Side-chain substitutions in a minibinder against an Alteromonas iron-sulfur protein

The target is a 2Fe-2S iron-sulfur cluster-binding protein from Alteromonas.

Target sequence: MSHTIRITLDEVRKKPQVILKTMEDKRSAPESHCRGGHCGVCKCTLKAGKVRYLREPLAFLDDHEFLPCVSIPDTETVEIELEAG

Starting binder sequence: MNNFFTENYAKLLKFLDEEEKEIYKYIAKELKKIGLEAFEEKTKTEESFMEFVDAIADKVEGKFSDDAYEKVEDILNQIQVFEALKKMDEEENN

Computed backbone of the complex, before any changes:
């Protein structure tokens, strides 16, 4: 069905949480949890918008990749592509 | 500092179940002792953040459900999100 979801900064202001948790609320989150602080498992593709990290990410990321487990929207809207593997 | 956590995290409390509220009390007590500057220093990397989560979770171990570690992590993330949102609001007002 849809492989792109939208999350707004306003949603995060109303319920302060990382993007991953908001994705879980929408039943669109990738299945996984960081192990050992080297998070690359929750990695997603950012189609539009920008994110801000709570902490320095340990995983290496391509230009369009981000870690929803440790980030929030830094623009009014972010669009996220869900990828299998 | 004392009113910071009460006033600024009221929104967070309404999304917490009763166990999470009790865990929040432990976290708030620890943050009041060390202050936000020390909290930021102790949690600025993913590795140090998880060490802080483990330290808090150890204090609550055996008092709460098996999900306590995840709840501690979630609450600490929410606190950092709230701080980040405040910084963003300050940037927008400039």
């Amino acid at each position: 069905m849809s492989h792109t979801i939208r999350i707004t900064l306003d949603e995060v202001r109303k319920k302060p949480q990382v993007i991953l948790k908001t994705m879980e609320d929408k039943r669109s989150a990738p299945e996984s949890h960081c192990r050992g602080g080297h998070c690359g498992v929750c990695k997603c593709t950012l189609k539009a918008g920008k994110v801000r990290y709570l902490r320095e990410p340990l995983a290496f990321l391509d230009d369009h990749e981000f870690l929803p487990c440790v980030s929030i929207p830094d623009t009014e809207t972010v669009e996220i592509e869900l990828e299998a593997g | 500092m004392n009113n910071f956590f009460t006033e600024n995290y009221a929104k967070l409390l309404k999304f917490l179940d009763e166990e999470e509220k009790e865990i929040y009390k432990y976290i708030a007590k620890e943050l009041k002792k060390i202050g936000l500057e020390a909290f930021e220093e102790k949690t600025k990397t993913e590795e140090s953040f998880m060490e802080f989560v483990d330290a808090i979770a150890d204090k609550v171990e055996g008092k709460f459900s098996d999900d306590a570690y995840e709840k501690v992590e979630d609450i600490l993330n929410q606190i950092q999100v709230f701080e980040a949102l405040k910084k963003m609001d300050e940037e927008e007002n400039n």

None of these binders has been made or assayed, and every structure and binding outcome is a computed prediction.

1. The first round changes binder alanine 84, which grazes the target's Arg52, Leu54 and Ile72 from helix 5, to glutamate. Predicted binding is about the same, so the starting design remains the current lead. Glu84 packs against Arg52 and Ile72 and forms a salt bridge with the arginine, which may add little because binder Glu91 already pairs with it.

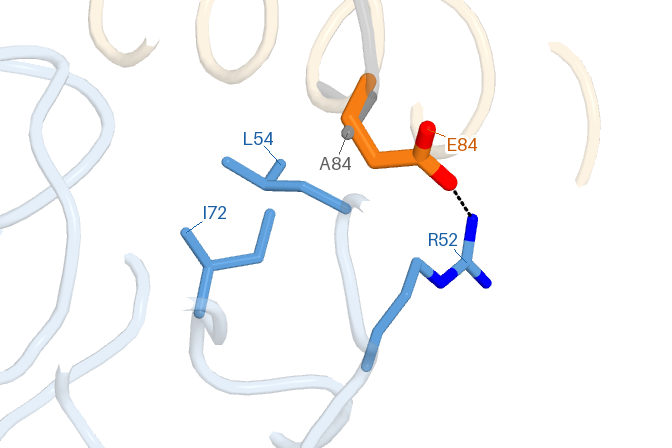
Alanine 84 to glutamate near target Arg52, Leu54 and Ile72, with the old side chain gray, the new one orange and target residues blue. Throughout, dashed lines are the polar contacts of just the one model drawn; some don't hold up in repeat predictions, and the text doesn't count them.

2. Binder aspartate 74, salt-bridged to target Lys21, becomes glutamate. The predicted effect is neutral, and the aspartate stays. Glu74 lies against the lysine without the bridge, suggesting that this ion pair is dispensable.

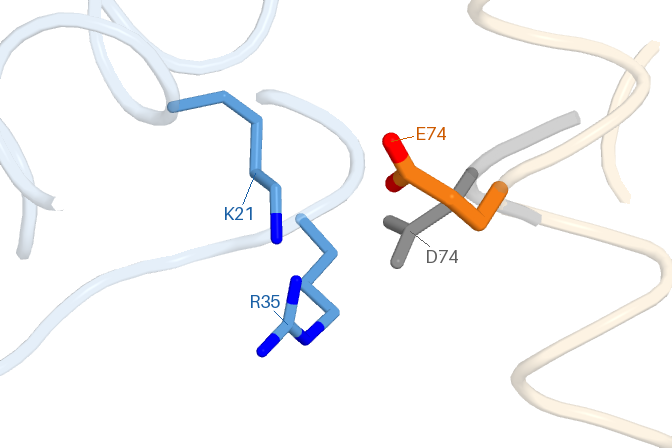
Aspartate 74 to glutamate, with target Lys21 and Arg35.

3. Helix 5 receives two substitutions, glutamate 73 to histidine and glutamine 78 to asparagine. Glu73 has no stable target contact, and Gln78 only brushes target Pro16. The pair outperforms in silico and enters the current lead. His73 lightly touches the target's Arg35 and Gly36, Asn78 grazes Pro16 and Gln17, and binder Lys11 now rests on Pro16. A closer fit around that loop may help, but neither substitution can be credited alone.

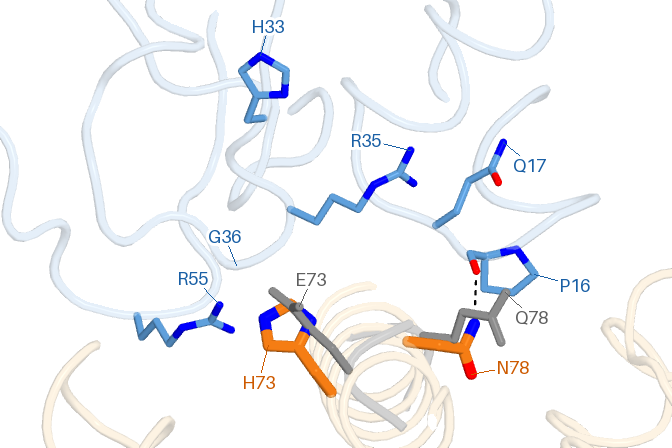
Glutamate 73 to histidine and glutamine 78 to asparagine, with target Pro16, Gln17, Arg35 and Gly36.

4. Alanine 84 to glutamate returns alongside aspartate 89 to glutamate. Ala84 sits loosely by target Arg52, Leu54 and Ile72, while Asp89 bridges to target Arg13. Predicted binding hardly changes, and neither is kept. Glu84 again pairs with Arg52, Glu89 merely skims Arg13, and the backbone hydrogen bond between binder Lys44 and target Glu56 disappears. Gains and losses may cancel, or each may matter little.

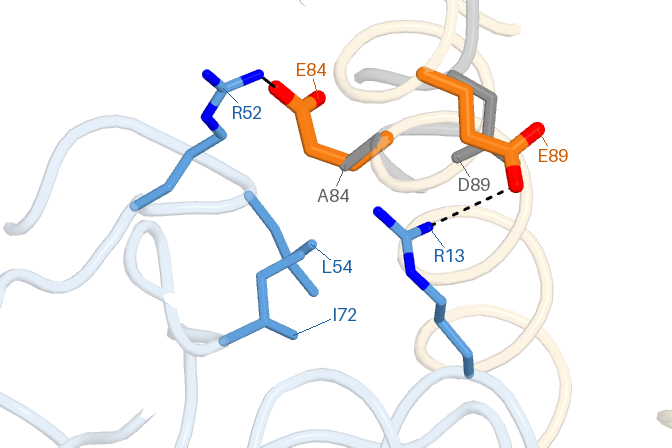
Alanine 84 to glutamate and aspartate 89 to glutamate, with target Arg13, Arg52, Leu54 and Ile72.

5. This round combines lysine 44 to arginine with valine 81 to tyrosine. Lys44, in helix 3, makes that backbone bond, and Val81 nestles among the target's Pro16, Gln17, Val18, Leu54 and Ile72. The variant is predicted to bind more weakly and is discarded. Arg44 keeps the bond and packs against Glu56. Tyr81 hydrogen-bonds to the backbone of target Val12 but leaves Gln17, Val18 and Leu54, and binder Lys11 loses its contacts. The ring may fit this largely nonpolar site poorly, although its effect is not isolated.

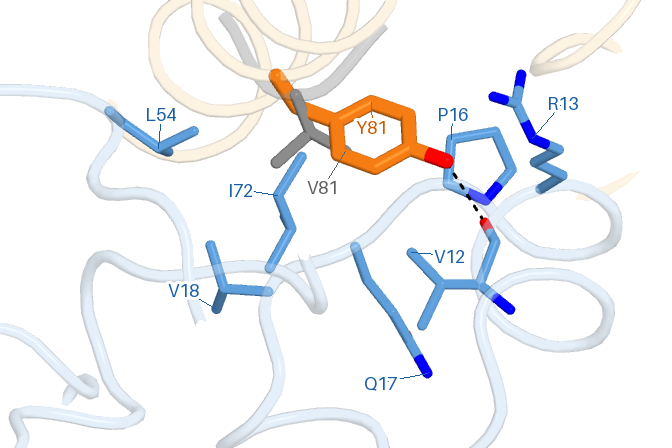
Valine 81 to tyrosine, with target Val12, Pro16, Gln17, Val18, Leu54 and Ile72.

6. Binder threonine 43, in helix 3 at the fringe of target Arg55, changes to valine. Predicted affinity is essentially unchanged, so threonine remains. Valine touches the arginine just as faintly, implying that the hydroxyl contributes little.

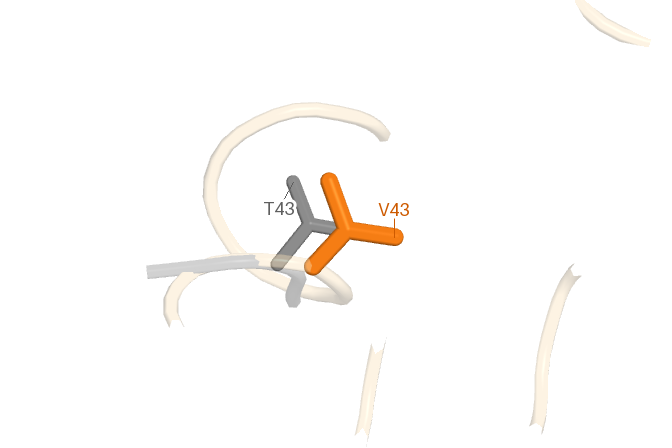
Threonine 43 to valine, with no target residue near enough to show.

7. The next substitutions are phenylalanine 15 to threonine in helix 1 and phenylalanine 49 to glutamine in helix 4. The rings lie against target Lys15 and Arg55, respectively. The predicted effect is negative, and both phenylalanines stay. The replacements keep the same partners, though the Lys44 backbone bond is lost. Aromatic faces may cover long, cationic side chains better, or support the binder's fold; the two positions cannot be separated here.

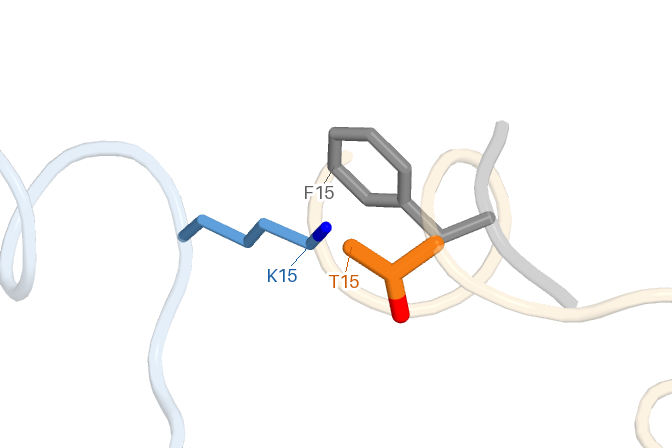
Phenylalanine 15 to threonine, with target Lys15.

8. Glutamate 61, in a binder loop without lasting target contact, is changed to arginine. The result is expected to be a stronger binder and becomes the current lead. Arg61 makes no persistent contact either, and binder Leu85 slips off target Pro16, so the contacts do not explain the gain.

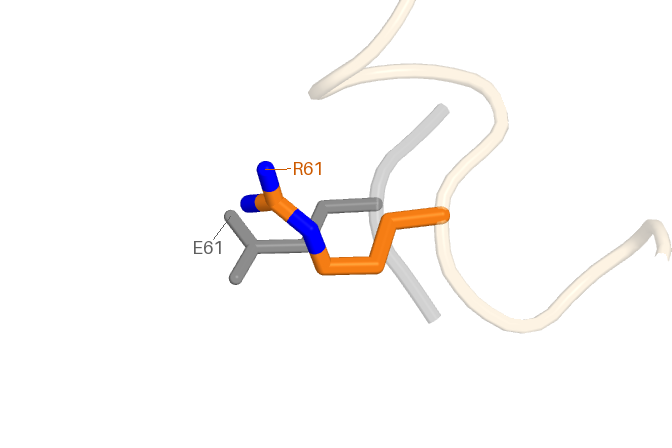
Glutamate 61 to arginine, with no target residue close enough to draw.

9. In helix 5, glutamate 70, which also lacks a stable target partner, is shortened to aspartate. This design underperforms in silico and is dropped. Asp70 grazes target Arg35, while binder Leu85 leaves target Ile72 and the Lys44 backbone bond breaks. Aspartate's lower helix propensity may be responsible.

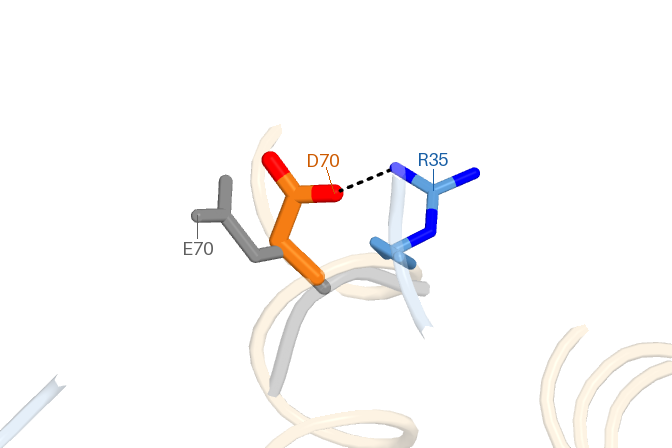
Glutamate 70 to aspartate, with target Arg35.

10. Binder valine 81, seated among target Pro16, Gln17, Val18, Leu54 and Ile72, becomes threonine. Weaker binding is predicted, so valine is retained. Thr81 has nearly the same shape but loses Val18 and Leu54, as tyrosine did. The site apparently prefers a compact, wholly nonpolar side chain.

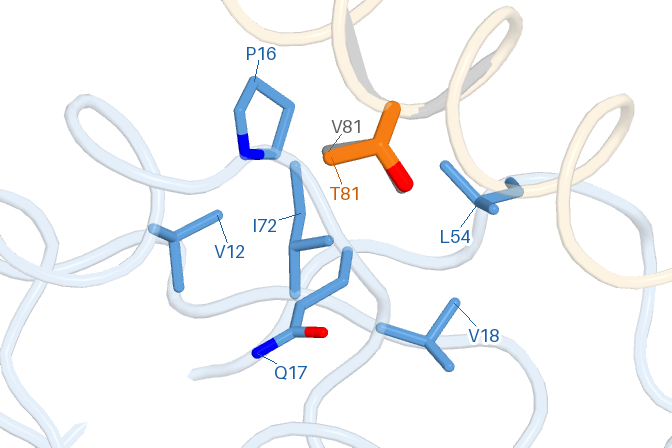
Valine 81 to threonine, with target Pro16, Gln17, Val18, Leu54 and Ile72.

11. Lysine 11 to arginine is paired with methionine 88 to glutamate. Lys11, in helix 1, rests on target Pro16 and hydrogen-bonds to the Arg13 backbone; Met88 packs against the target's Leu9, Arg52 and Asp74. The combination is expected to be a weaker binder and is set aside. Arg11 preserves the lysine's contacts, whereas Glu88 trades packing for a salt bridge with Arg52, and binder Val81 loses target Val18. Lost nonpolar cover is the likelier cause, though arginine may contribute.

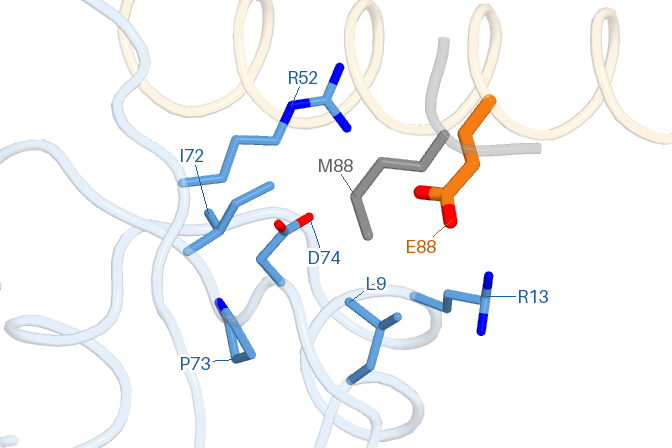
Methionine 88 to glutamate, with target Leu9, Arg52 and Asp74.

12. This round changes glutamate 46 to arginine and glutamate 91 to aspartate. Glu46, in helix 4, packs against and bridges to target Arg55, while Glu91 bridges to Arg52. The predicted effect is negative, leaving the current lead in place. Arg46 turns to the target's Gly37 backbone and Leu58, Asp91 loses contact, and binder Gln80 stops packing against Arg55. Charge reversal and shortened reach probably break the respective bridges, and either loss could matter.

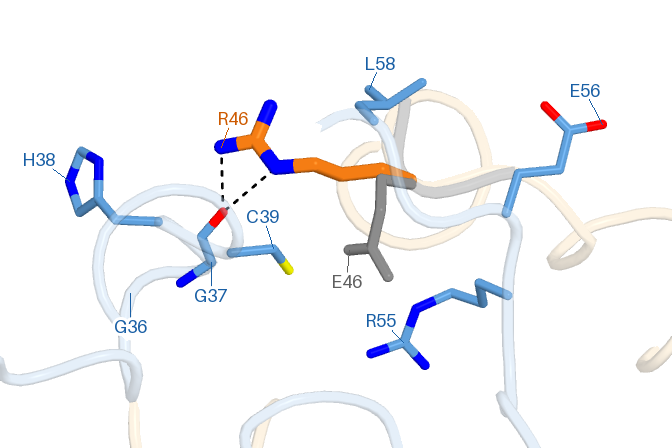
Glutamate 46 to arginine, with target Gly37, Arg55 and Leu58.

13. Binder glutamate 46, the partner of target Arg55, now changes alone to tyrosine. The variant underperforms in silico and is not carried forward. Tyr46 lies against the target's Gly36, His38 and Leu58, while Gln80 packing on Arg55 and the Lys44 backbone bond are lost. The new surface apparently cannot replace glutamate's close fit to the arginine.

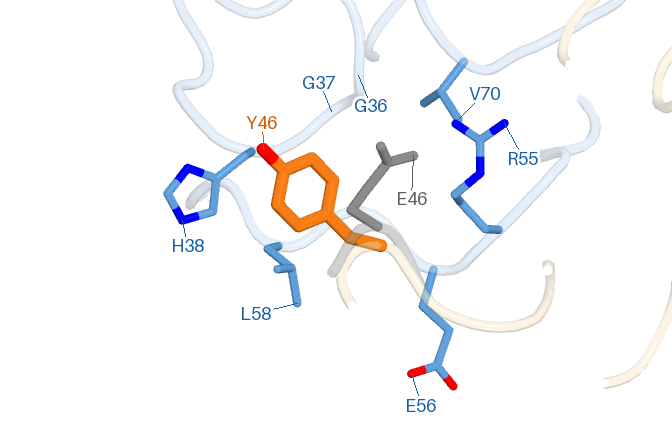
Glutamate 46 to tyrosine, with target Gly36, His38, Arg55 and Leu58.

14. Binder asparagine 78, in light contact with target Pro16 and Gln17, becomes aspartate. The design is predicted to bind more weakly, so asparagine stays. Asp78 packs against Gln17, but binder Glu46 and Gln80 no longer pack against target Arg55, despite a new Gln80 hydrogen bond to the Leu54 backbone. An unpaired charge beside the loop may shift the binder.

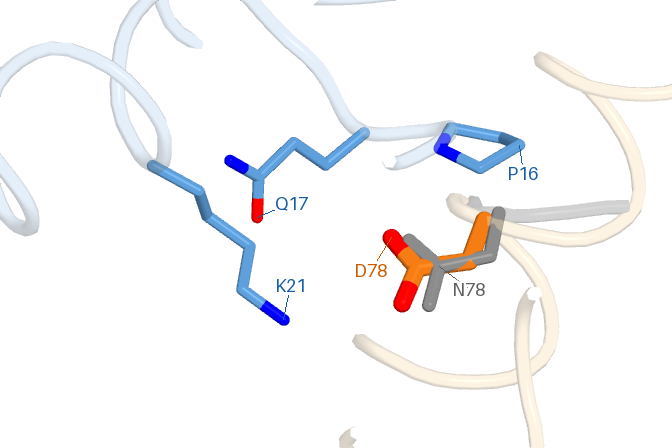
Asparagine 78 to aspartate, with target Pro16, Gln17 and Lys21.

15. Leucine 12, which covers target Pro16 from helix 1, is changed to glycine. Predicted binding weakens, and leucine is kept. Gly12 has no stable contact, and binder Phe82 also leaves the proline, although Leu85 returns to it. Glycine probably both removes nonpolar cover and loosens the helix.

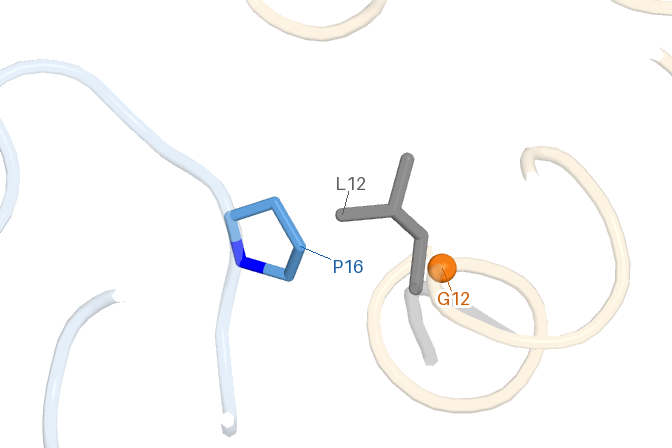
Leucine 12 to glycine, with target Pro16.

16. Binder glutamate 46, packed against and bridged to target Arg55, is shortened to aspartate. The predicted effect is strongly negative, and the substitution is rejected. Asp46 keeps the salt bridge but packs against target Leu58 instead of Arg55. Every replacement tried here loses that packing, suggesting that length matters as well as charge, though the contacts do not explain so large a decline.

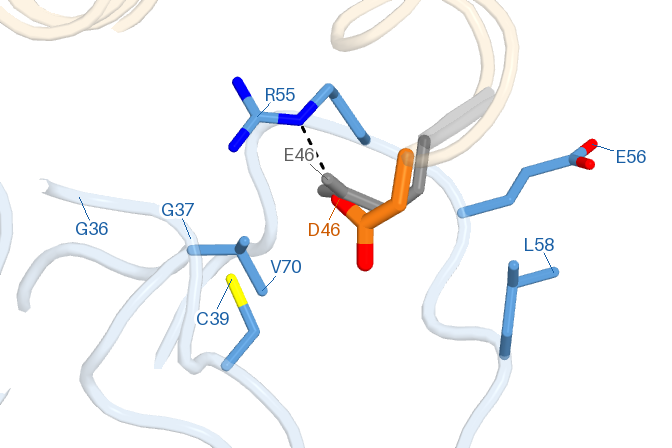
Glutamate 46 to aspartate, with target Arg55 and Leu58.

The best design is the lead from round 8, which carries glutamate 61 to arginine, glutamate 73 to histidine and glutamine 78 to asparagine. It is predicted to bind more tightly than the starting binder, with a confidently modelled interface.

Final binder sequence: MNNFFTENYAKLLKFLDEEEKEIYKYIAKELKKIGLEAFEEKTKTEESFMEFVDAIADKVRGKFSDDAYEKVHDILNNIQVFEALKKMDEEENN

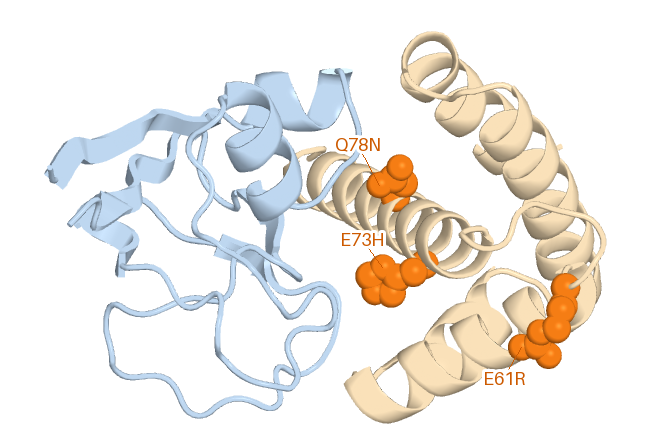
The final complex, with the target pale blue, the binder pale orange and side chains that differ from the start as orange spheres.

Against this target, the predictions favor nonpolar packing bordered by well-fitted charges. Binder position 81 suits a compact valine against target Val18, Leu54 and Ile72, and position 12 a leucine over Pro16. Target Arg55 is best served by glutamate at binder position 46, with Asn77 and Gln80 supplying hydrogen bonds. Paired substitutions give less certain support for the binder's Phe15, Phe49, Met88 and Glu91, and for His73 with Asn78; Arg61 is favored for reasons unknown. The predictions disfavor threonine and probably tyrosine at 81, glycine at 12, tyrosine and probably arginine at 46, and aspartate at 70, 78 and especially 46. An extra salt bridge from position 84 to target Arg52 brings no predicted benefit.